# Fitting a nanobody to an acidic, strand-rich surface

The target, a PRC-barrel domain-containing protein from Actinomycetota, poses a problem of mixed chemistry. Its strands set valines, leucines and isoleucines among many glutamates and aspartates, so a binder must cover nonpolar side chains without stranding the neighboring carboxylates away from water or other partners.

Target sequence: MAEDDTEVGESIEITELVDDDGNVIGTVVDDVMVVTSEDGSIVEETIDVFDADGNLVVEEDVVDVYDADGNLVAEAGEILIEE

Starting nanobody: QVQLVESGGGPVEAGGSLRLSCAASGRTIYVLTMAWFRQAPGKEREFLSVLRVYGPGSSIADSVKGRFTMSRDPAKITVYLQMNGLKPEDTAVYYCAAANTIGWSGLRNEEGYDDWGQGTQVTVSS

Folding the sequences together gives this model.
Amino acid sequence: MAEDDTEVGESIEITELVDDDGNVIGTVVDDVMVVTSEDGSIVEETIDVFDADGNLVVEEDVVDVYDADGNLVAEAGEILIEE
Amino acid sequence: QVQLVESGGGPVEAGGSLRLSCAASGRTIYVLTMAWFRQAPGKEREFLSVLRVYGPGSSIADSVKGRFTMSRDPAKITVYLQMNGLKPEDTAVYYCAAANTIGWSGLRNEEGYDDWGQGTQVTVSS
């Protein structure tokens, strides 16, 4: 009988984007959620990119499904880009 | 627009090492994924490695696995290709590419990338 040993982890990282001169040109918020079991894992990653004025300019959400051997077996995602 | 500039190429003896760099400039806020490709004379452009600039994940072609390593500096939007154990068949122009998606589908093909560098020549002598 497979044990119900599902683990859920989440991390959120914020990174400032800089140009070659060291000027901050934006901010990236990277939110990673991982659900792991003995059958494999599911990784959802959401990236929000804000410009220097605080406007959301890119948002992407991707779900990756991995089998127990760590092979990517499925992927779905959406991206929204403001120009 | 995003401009990509490769550097670090040159002549090297077989068995040697090189570290390539690719720096992004311009509208770098849209650069979420970066990759290395190469093109040997008379051949099609070959995928080598890709990574997400932010967050986890990378992939490398089997043909160079164990010899080449891709890394990044997300604060500067710069990626690197460390090439060890170089062989004459590694002689090629090495290209950097960038995309605005973090998905893996299609990023092993050149058509998945929006921006390309001019390339840097690597020549491996025997």

All structures and binding effects here are computed, and would need experiments to confirm them. Each variant is compared with the parent sequence, the best design up to that point. Mutations are always in the binder, and numbering runs sequentially along each chain rather than following an antibody scheme.

## CDR2 and CDR3 across the strands

Should R52→H + N100→R be adopted, the target is predicted to be held more weakly. In the parent, CDR2's R52 forms a salt bridge with target E45, and CDR3's N100 rests against target I81. The variant has no reliable placement, so neither mutation can be singled out.

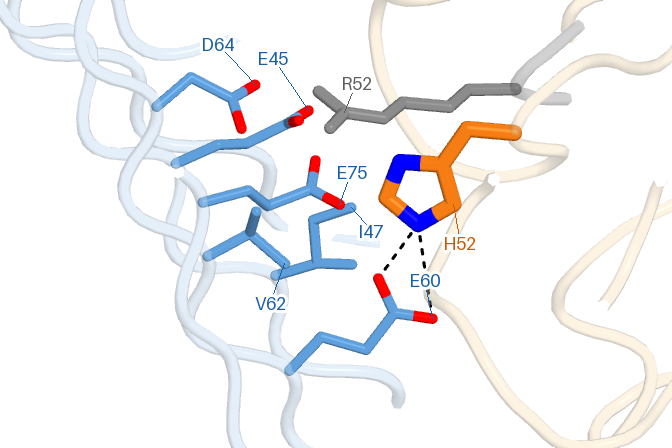
R52→H near target E45, E60 and D64, with the old side chain gray, the new one orange and target residues blue. The close-ups each come from a single predicted structure, whose polar contacts are dashed; some don't hold up in repeat predictions, and the text doesn't count them.

The Y54→W + I102→P variant is a worse predicted binder than the parent. Binder Y54 covers target L17 and V28, while I102 lies against target E45, I47, E60 and V62 and hydrogen-bonds to E60 through its backbone. Tryptophan needs more room and proline lacks a backbone NH; either might explain why no dependable complex emerges.

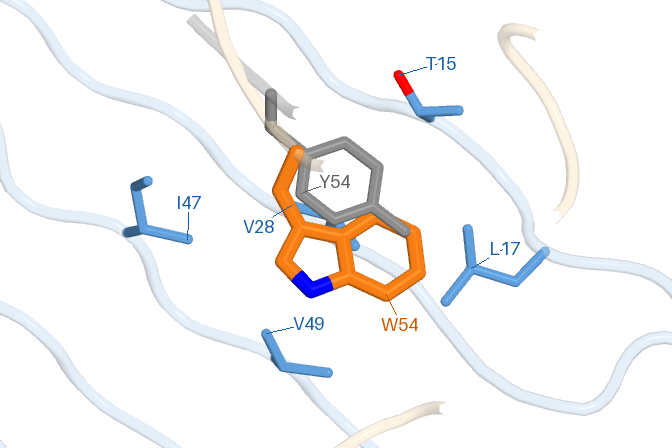
Y54→W beside target T15, L17, V28, I47 and V49.

With I102→K alone, computed binding is weaker, and the binding mode is uncertain. Lysine might seem suited to target E45 and E60, but the isoleucine also covers target I47 and V62. This spot probably calls for a compact nonpolar group despite the surrounding acids.

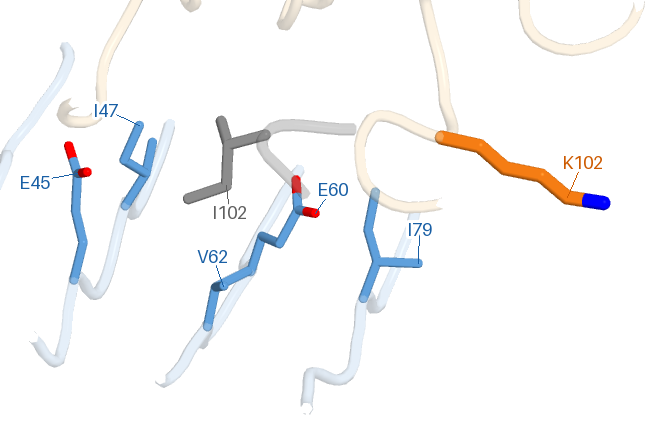
I102→K, with the variant laid onto the earlier design's pose, among target E45, I47, E60 and V62.

Should Y54→R be adopted, the expected hold on the target weakens, with no trustworthy arrangement of the pair. The likely cost is trading a ring that covers target L17 and V28 for a charge those side chains cannot satisfy.

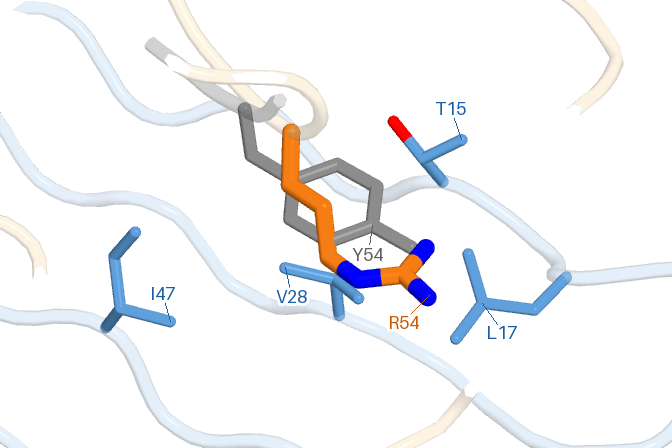
Y54→R next to target T15, L17, V28 and I47.

The G103→L variant is a better predicted binder than the parent. Glycine only grazes target E60, V62 and E75, whereas leucine settles against V62 and E75, plausibly filling vacant space. Elsewhere, binder P56 gains contact with target V32 and W104 hydrogen-bonds to target Y66, while binder I29 loses target V49 and D51, and Y30 loses target I81. G103→L joins the parent sequence.

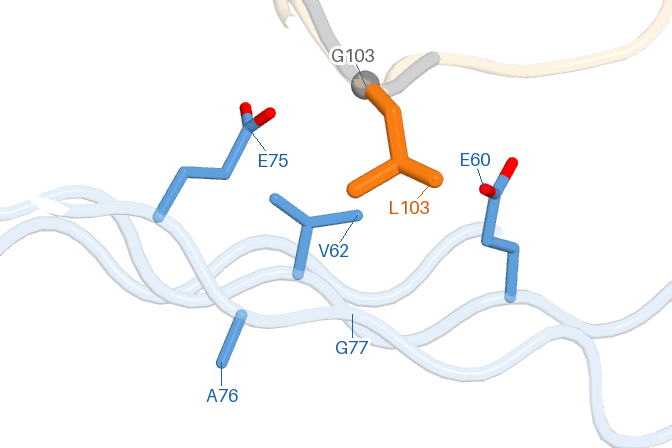
G103→L beside target E60, V62 and E75.

## CDR1 and its neighboring loops

With Y30→N + S105→H, modelled binding is much weaker. Binder Y30 lies against target V58, and S105 hydrogen-bonds to target E75 through both backbone and side chain. The pair removes an aromatic surface and a small hydroxyl donor together; without a credible complex, their costs cannot be separated.

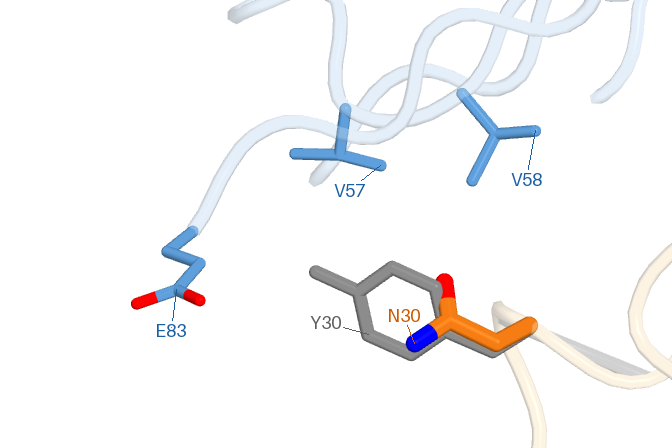
Y30→N near target V57, V58 and E83.

Should I29→L be adopted, the target is predicted to be held about equally tightly. Moving the side-chain branch shifts contact from target L17 to V49, D51 and V57. Binder R27 gains a salt bridge to target E83, and Y30 regains target I81 and a hydrogen bond to the E82 backbone. These gains seem offset, since binder L32, Y54 and W104 lose target I47, T15 and Y66, respectively. The parent keeps I29.

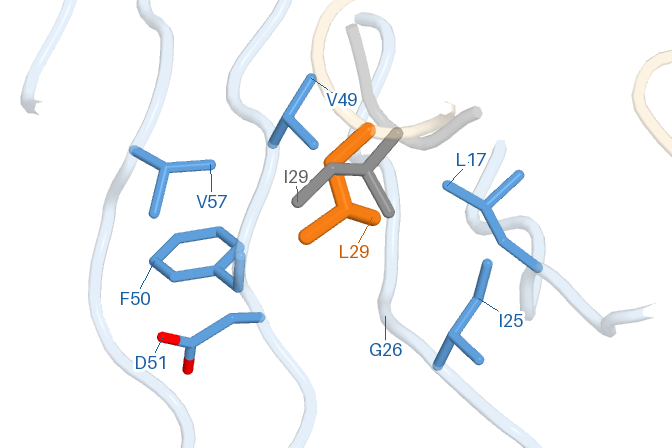
I29→L among target L17, V49, D51 and V57.

The Y54→R variant, now on the L103 parent, is a much worse predicted binder and again lacks a settled position. Here the tyrosine spans target T15, L17, V28 and I47. A similar result in both backgrounds supports the inference that this largely nonpolar patch suits a ring better than a charge.

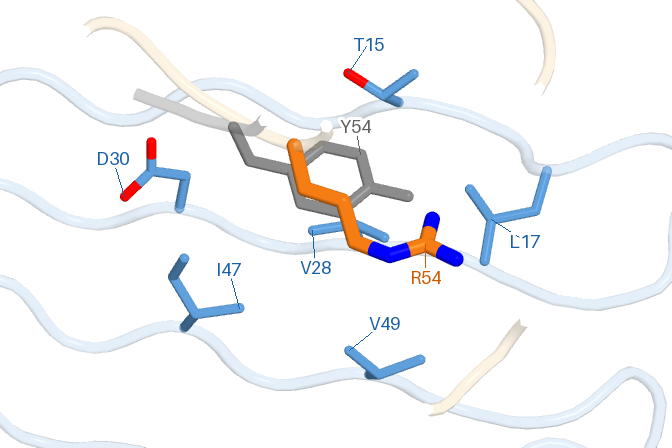
Y54→R against target T15, L17, V28 and I47.

With Y30→T + R52→Y + L103→F, computed binding is far weaker. In the parent, binder Y30 meets target V58, R52 pairs with target E45 and D64, and L103 touches target V62 and E75. All three loops change at once, and the variant's placement is too uncertain to show which change matters.

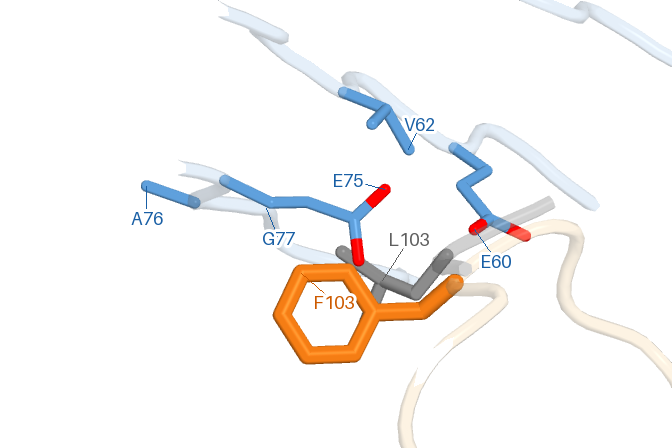
L103→F near target V62, E75, A76 and G77.

Should T101→S + W104→Y be adopted, the predicted hold becomes far weaker, with no reliable docking. Binder T101 hydrogen-bonds to target E60; W104 rests on target L72, hydrogen-bonds to target Y66 and engages target E75 through its backbone. Both mutations look conservative, but losing a methyl group or shrinking the ring may unsettle CDR3.

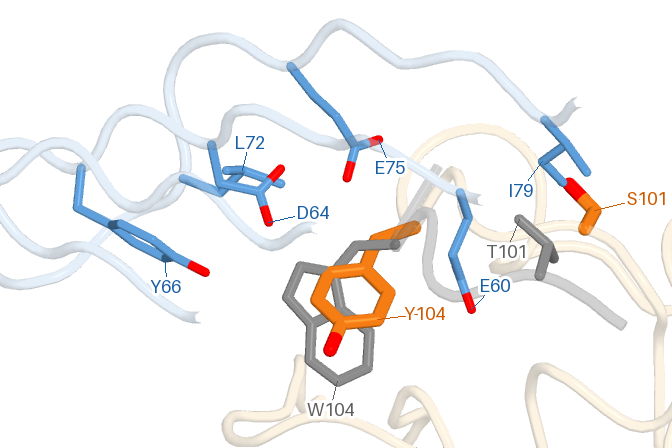
T101→S + W104→Y near target E60, Y66, L72 and E75.

The T28→Y + L32→S + G55→L variant is a far worse predicted binder, and its orientation is unresolved. Binder T28 only brushes target I25, G55 skims target D30 and E45, and L32 contacts target I47. Added bulk could crowd the first two sites, or serine could leave I47 uncovered.

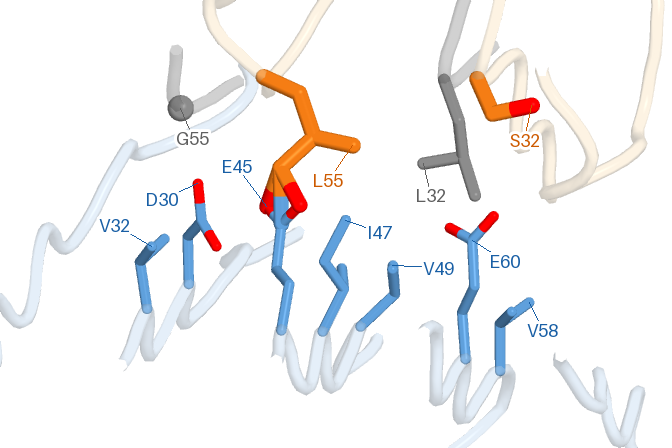
G55→L and L32→S near target D30, V32, E45 and I47.

## The target's C-terminal strand and the CDR1 patch

With N100→R + L103→F, predicted binding is stronger. Binder N100 hardly reaches target V58 and E60, whereas arginine lies along target I81 and forms a salt bridge with E83. Phenylalanine keeps leucine's contacts with target V62 and E75 and extends to A76, G77 and I79. Binder Y30 recovers target I81 and the E82 backbone, and L32 meets target E60, though W104 loses its bond to target Y66.

Both mutations enter the parent sequence, with the credit undivided. Each appeared earlier in a losing combination, which shows how little a combined result says about one member.

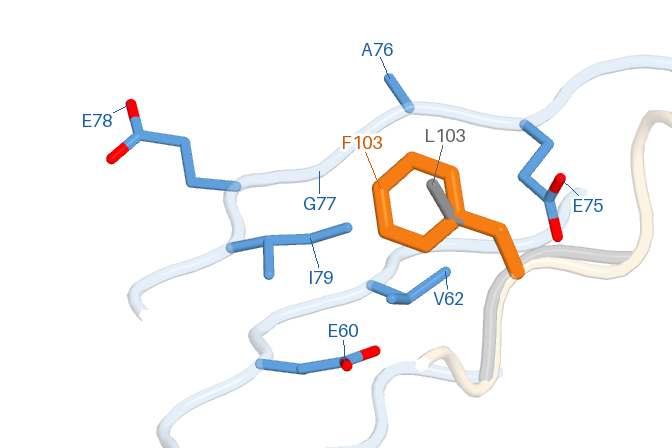
L103→F beside target V62, E75, A76, G77 and I79.

Should T28→V + I29→L + R52→H be adopted, the target is predicted to be held much more tightly. Binder V28, like threonine, only brushes target I25. Position 29 exchanges target L17 and D51 for V49, D51 and V57, and binder R27 gains a salt bridge to target E83. H52 gives up arginine's salt bridges to target E45 and D64, remaining only just in touch with E45.

The contacts do not explain so large a gain, especially as I29→L alone was neutral earlier. All three mutations are carried forward.

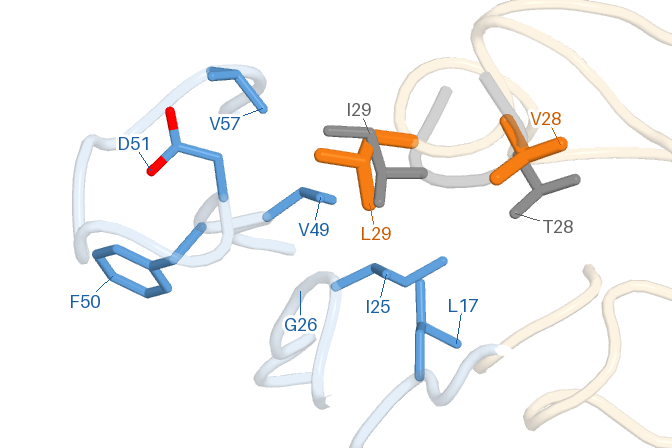
I29→L and T28→V near target L17, I25, V49, D51 and V57.

## The CDR2 turn and the center of CDR3

The P56→D variant is a worse predicted binder than the parent. Proline rests on target V32, while aspartate finds no lasting partner. Binder L32 slides from target I47 to V58 and I79, and Y30 gains target V57, but Y54 loses target T15 and T101 loses its hydrogen bond to target E60. Replacing a rigid nonpolar ring with a negative charge near an acidic surface probably shifts the loops.

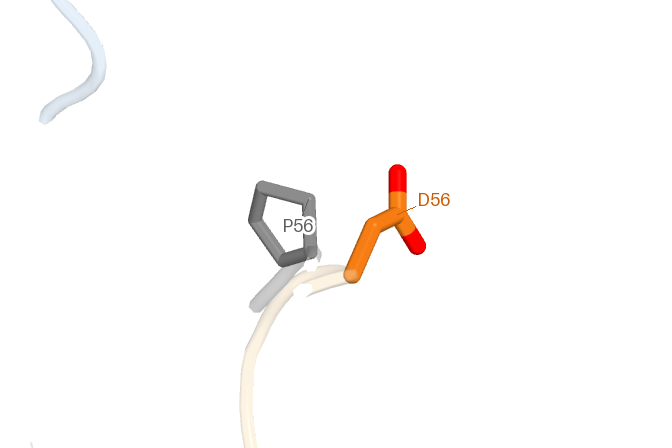
P56→D, with the old binder laid onto the new pose and no target residue close enough to be drawn.

With R100→Y + I102→V + F103→R, computed binding is about as strong as the parent's. Binder Y100 forfeits the salt bridge to target E83 and only skims target E60 and I79. V102 preserves all of isoleucine's contacts, consistent with a need for compact nonpolar bulk. R103 loses target A76 but still lies along V62, E75 and G77, adding a hydrogen bond to the G77 backbone. Gains and losses may cancel, and the parent stays.

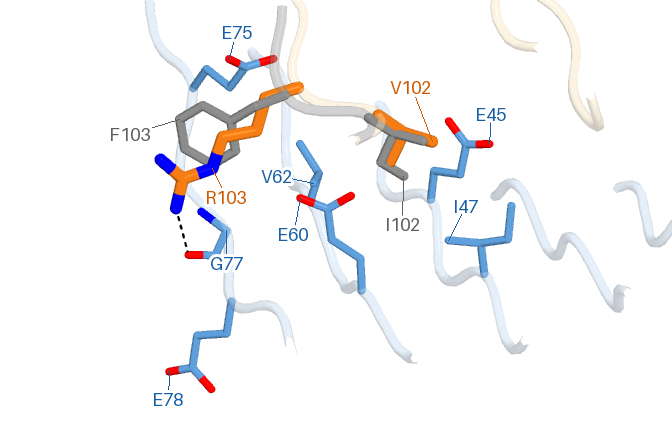
I102→V and F103→R among target I47, E60, V62, E75 and G77.

Should G55→F + R100→K + F103→E be adopted, the expected hold is far weaker, and no convincing complex forms. Binder G55 sits just off target D30 and E45, where a ring may not fit. Lysine shortens the side chain that reaches target E83, and glutamate replaces F103 with a negative charge beside target E75. Any of these could contribute.

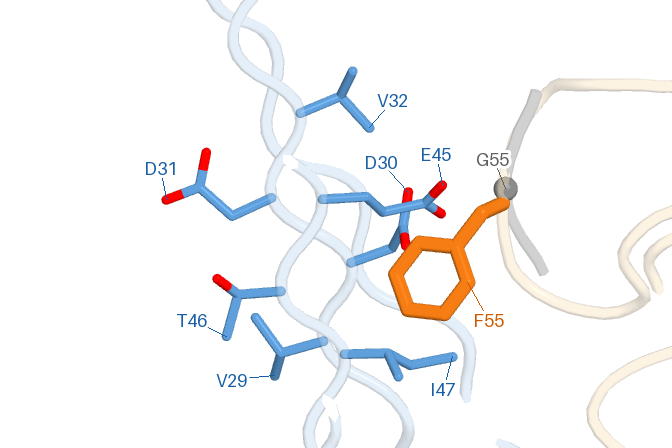
G55→F, with the variant laid onto the earlier design's pose, near target D30, V32 and E45.

The F103→L variant is predicted to bind about as well as the parent. Leucine retains target V62 and E75 while giving up A76 and G77, suggesting that covering the first pair matters more than the ring's extra reach. F103 remains.

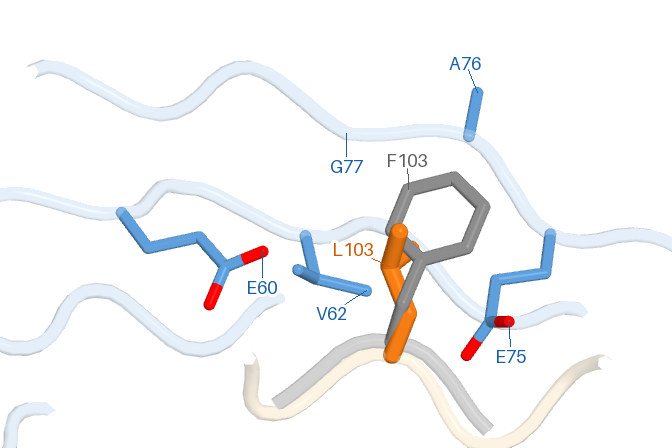
F103→L beside target V62, E75, A76 and G77.

With P56→D + E110→P, modelled binding is far weaker. Binder position 56 again loses target V32, and the surrounding contacts rearrange just as with P56→D alone. CDR3 position 110 has no persistent target contact as either residue, so contacts do not explain the larger drop; proline may strain that loop.

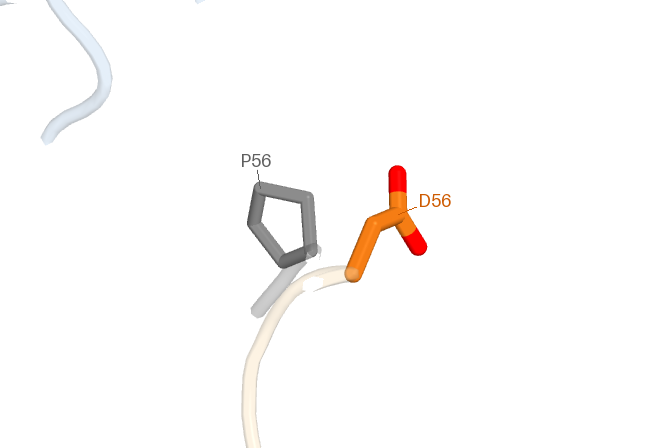
P56→D, with the old binder superposed on the new pose and no target residue near enough to show.

## The whole interface

The best design carries T28→V + I29→L + R52→H + N100→R + G103→F. It is predicted to bind far better than the starting nanobody, with a confidently modelled interface.

Final sequence: QVQLVESGGGPVEAGGSLRLSCAASGRVLYVLTMAWFRQAPGKEREFLSVLHVYGPGSSIADSVKGRFTMSRDPAKITVYLQMNGLKPEDTAVYYCAAARTIFWSGLRNEEGYDDWGQGTQVTVSS

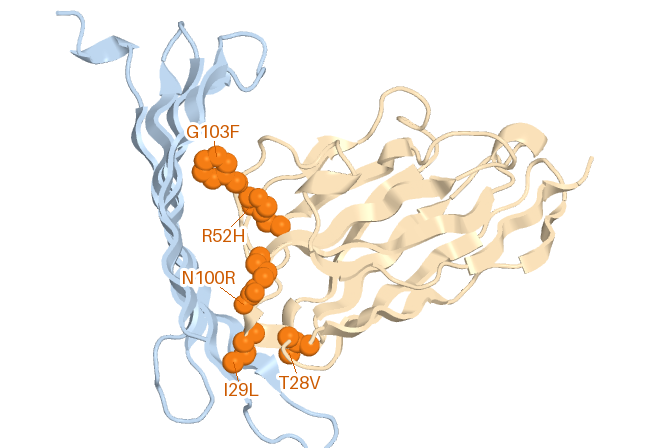
The final complex, with the target pale blue, the binder pale orange and side chains that differ from the start shown as orange spheres.

The predictions favor nonpolar cover on the target's strands, with polar partners for nearby acids. In CDR3, binder position 102 suits a branched aliphatic residue over target I47 and V62. Position 103 benefits from a side chain that covers target V62 and E75: leucine and phenylalanine serve similarly, and arginine is tolerated in one combination. Binder T101, W104 and S105 supply hydrogen bonds to target E60 and E75, while R27 and R100 reach target E83.

In CDR2, the models favor Y54 over target T15, L17, V28 and I47, and P56 against target V32. In CDR1, they retain L29 at target V49 and V57, Y30 at target V58 and I81, and L32 at target I47, while framework I77 meets target L17.

The clearest things to avoid are arginine at binder position 54, lysine at 102 and aspartate at 56. Bulk at 55, glutamate at 103 and proline at 102 or 110 are suspect, though seen only in combinations. The salt bridges from position 52 appear dispensable, so even on this acidic target the predictions favor positive charge only where it leaves the nonpolar contacts intact.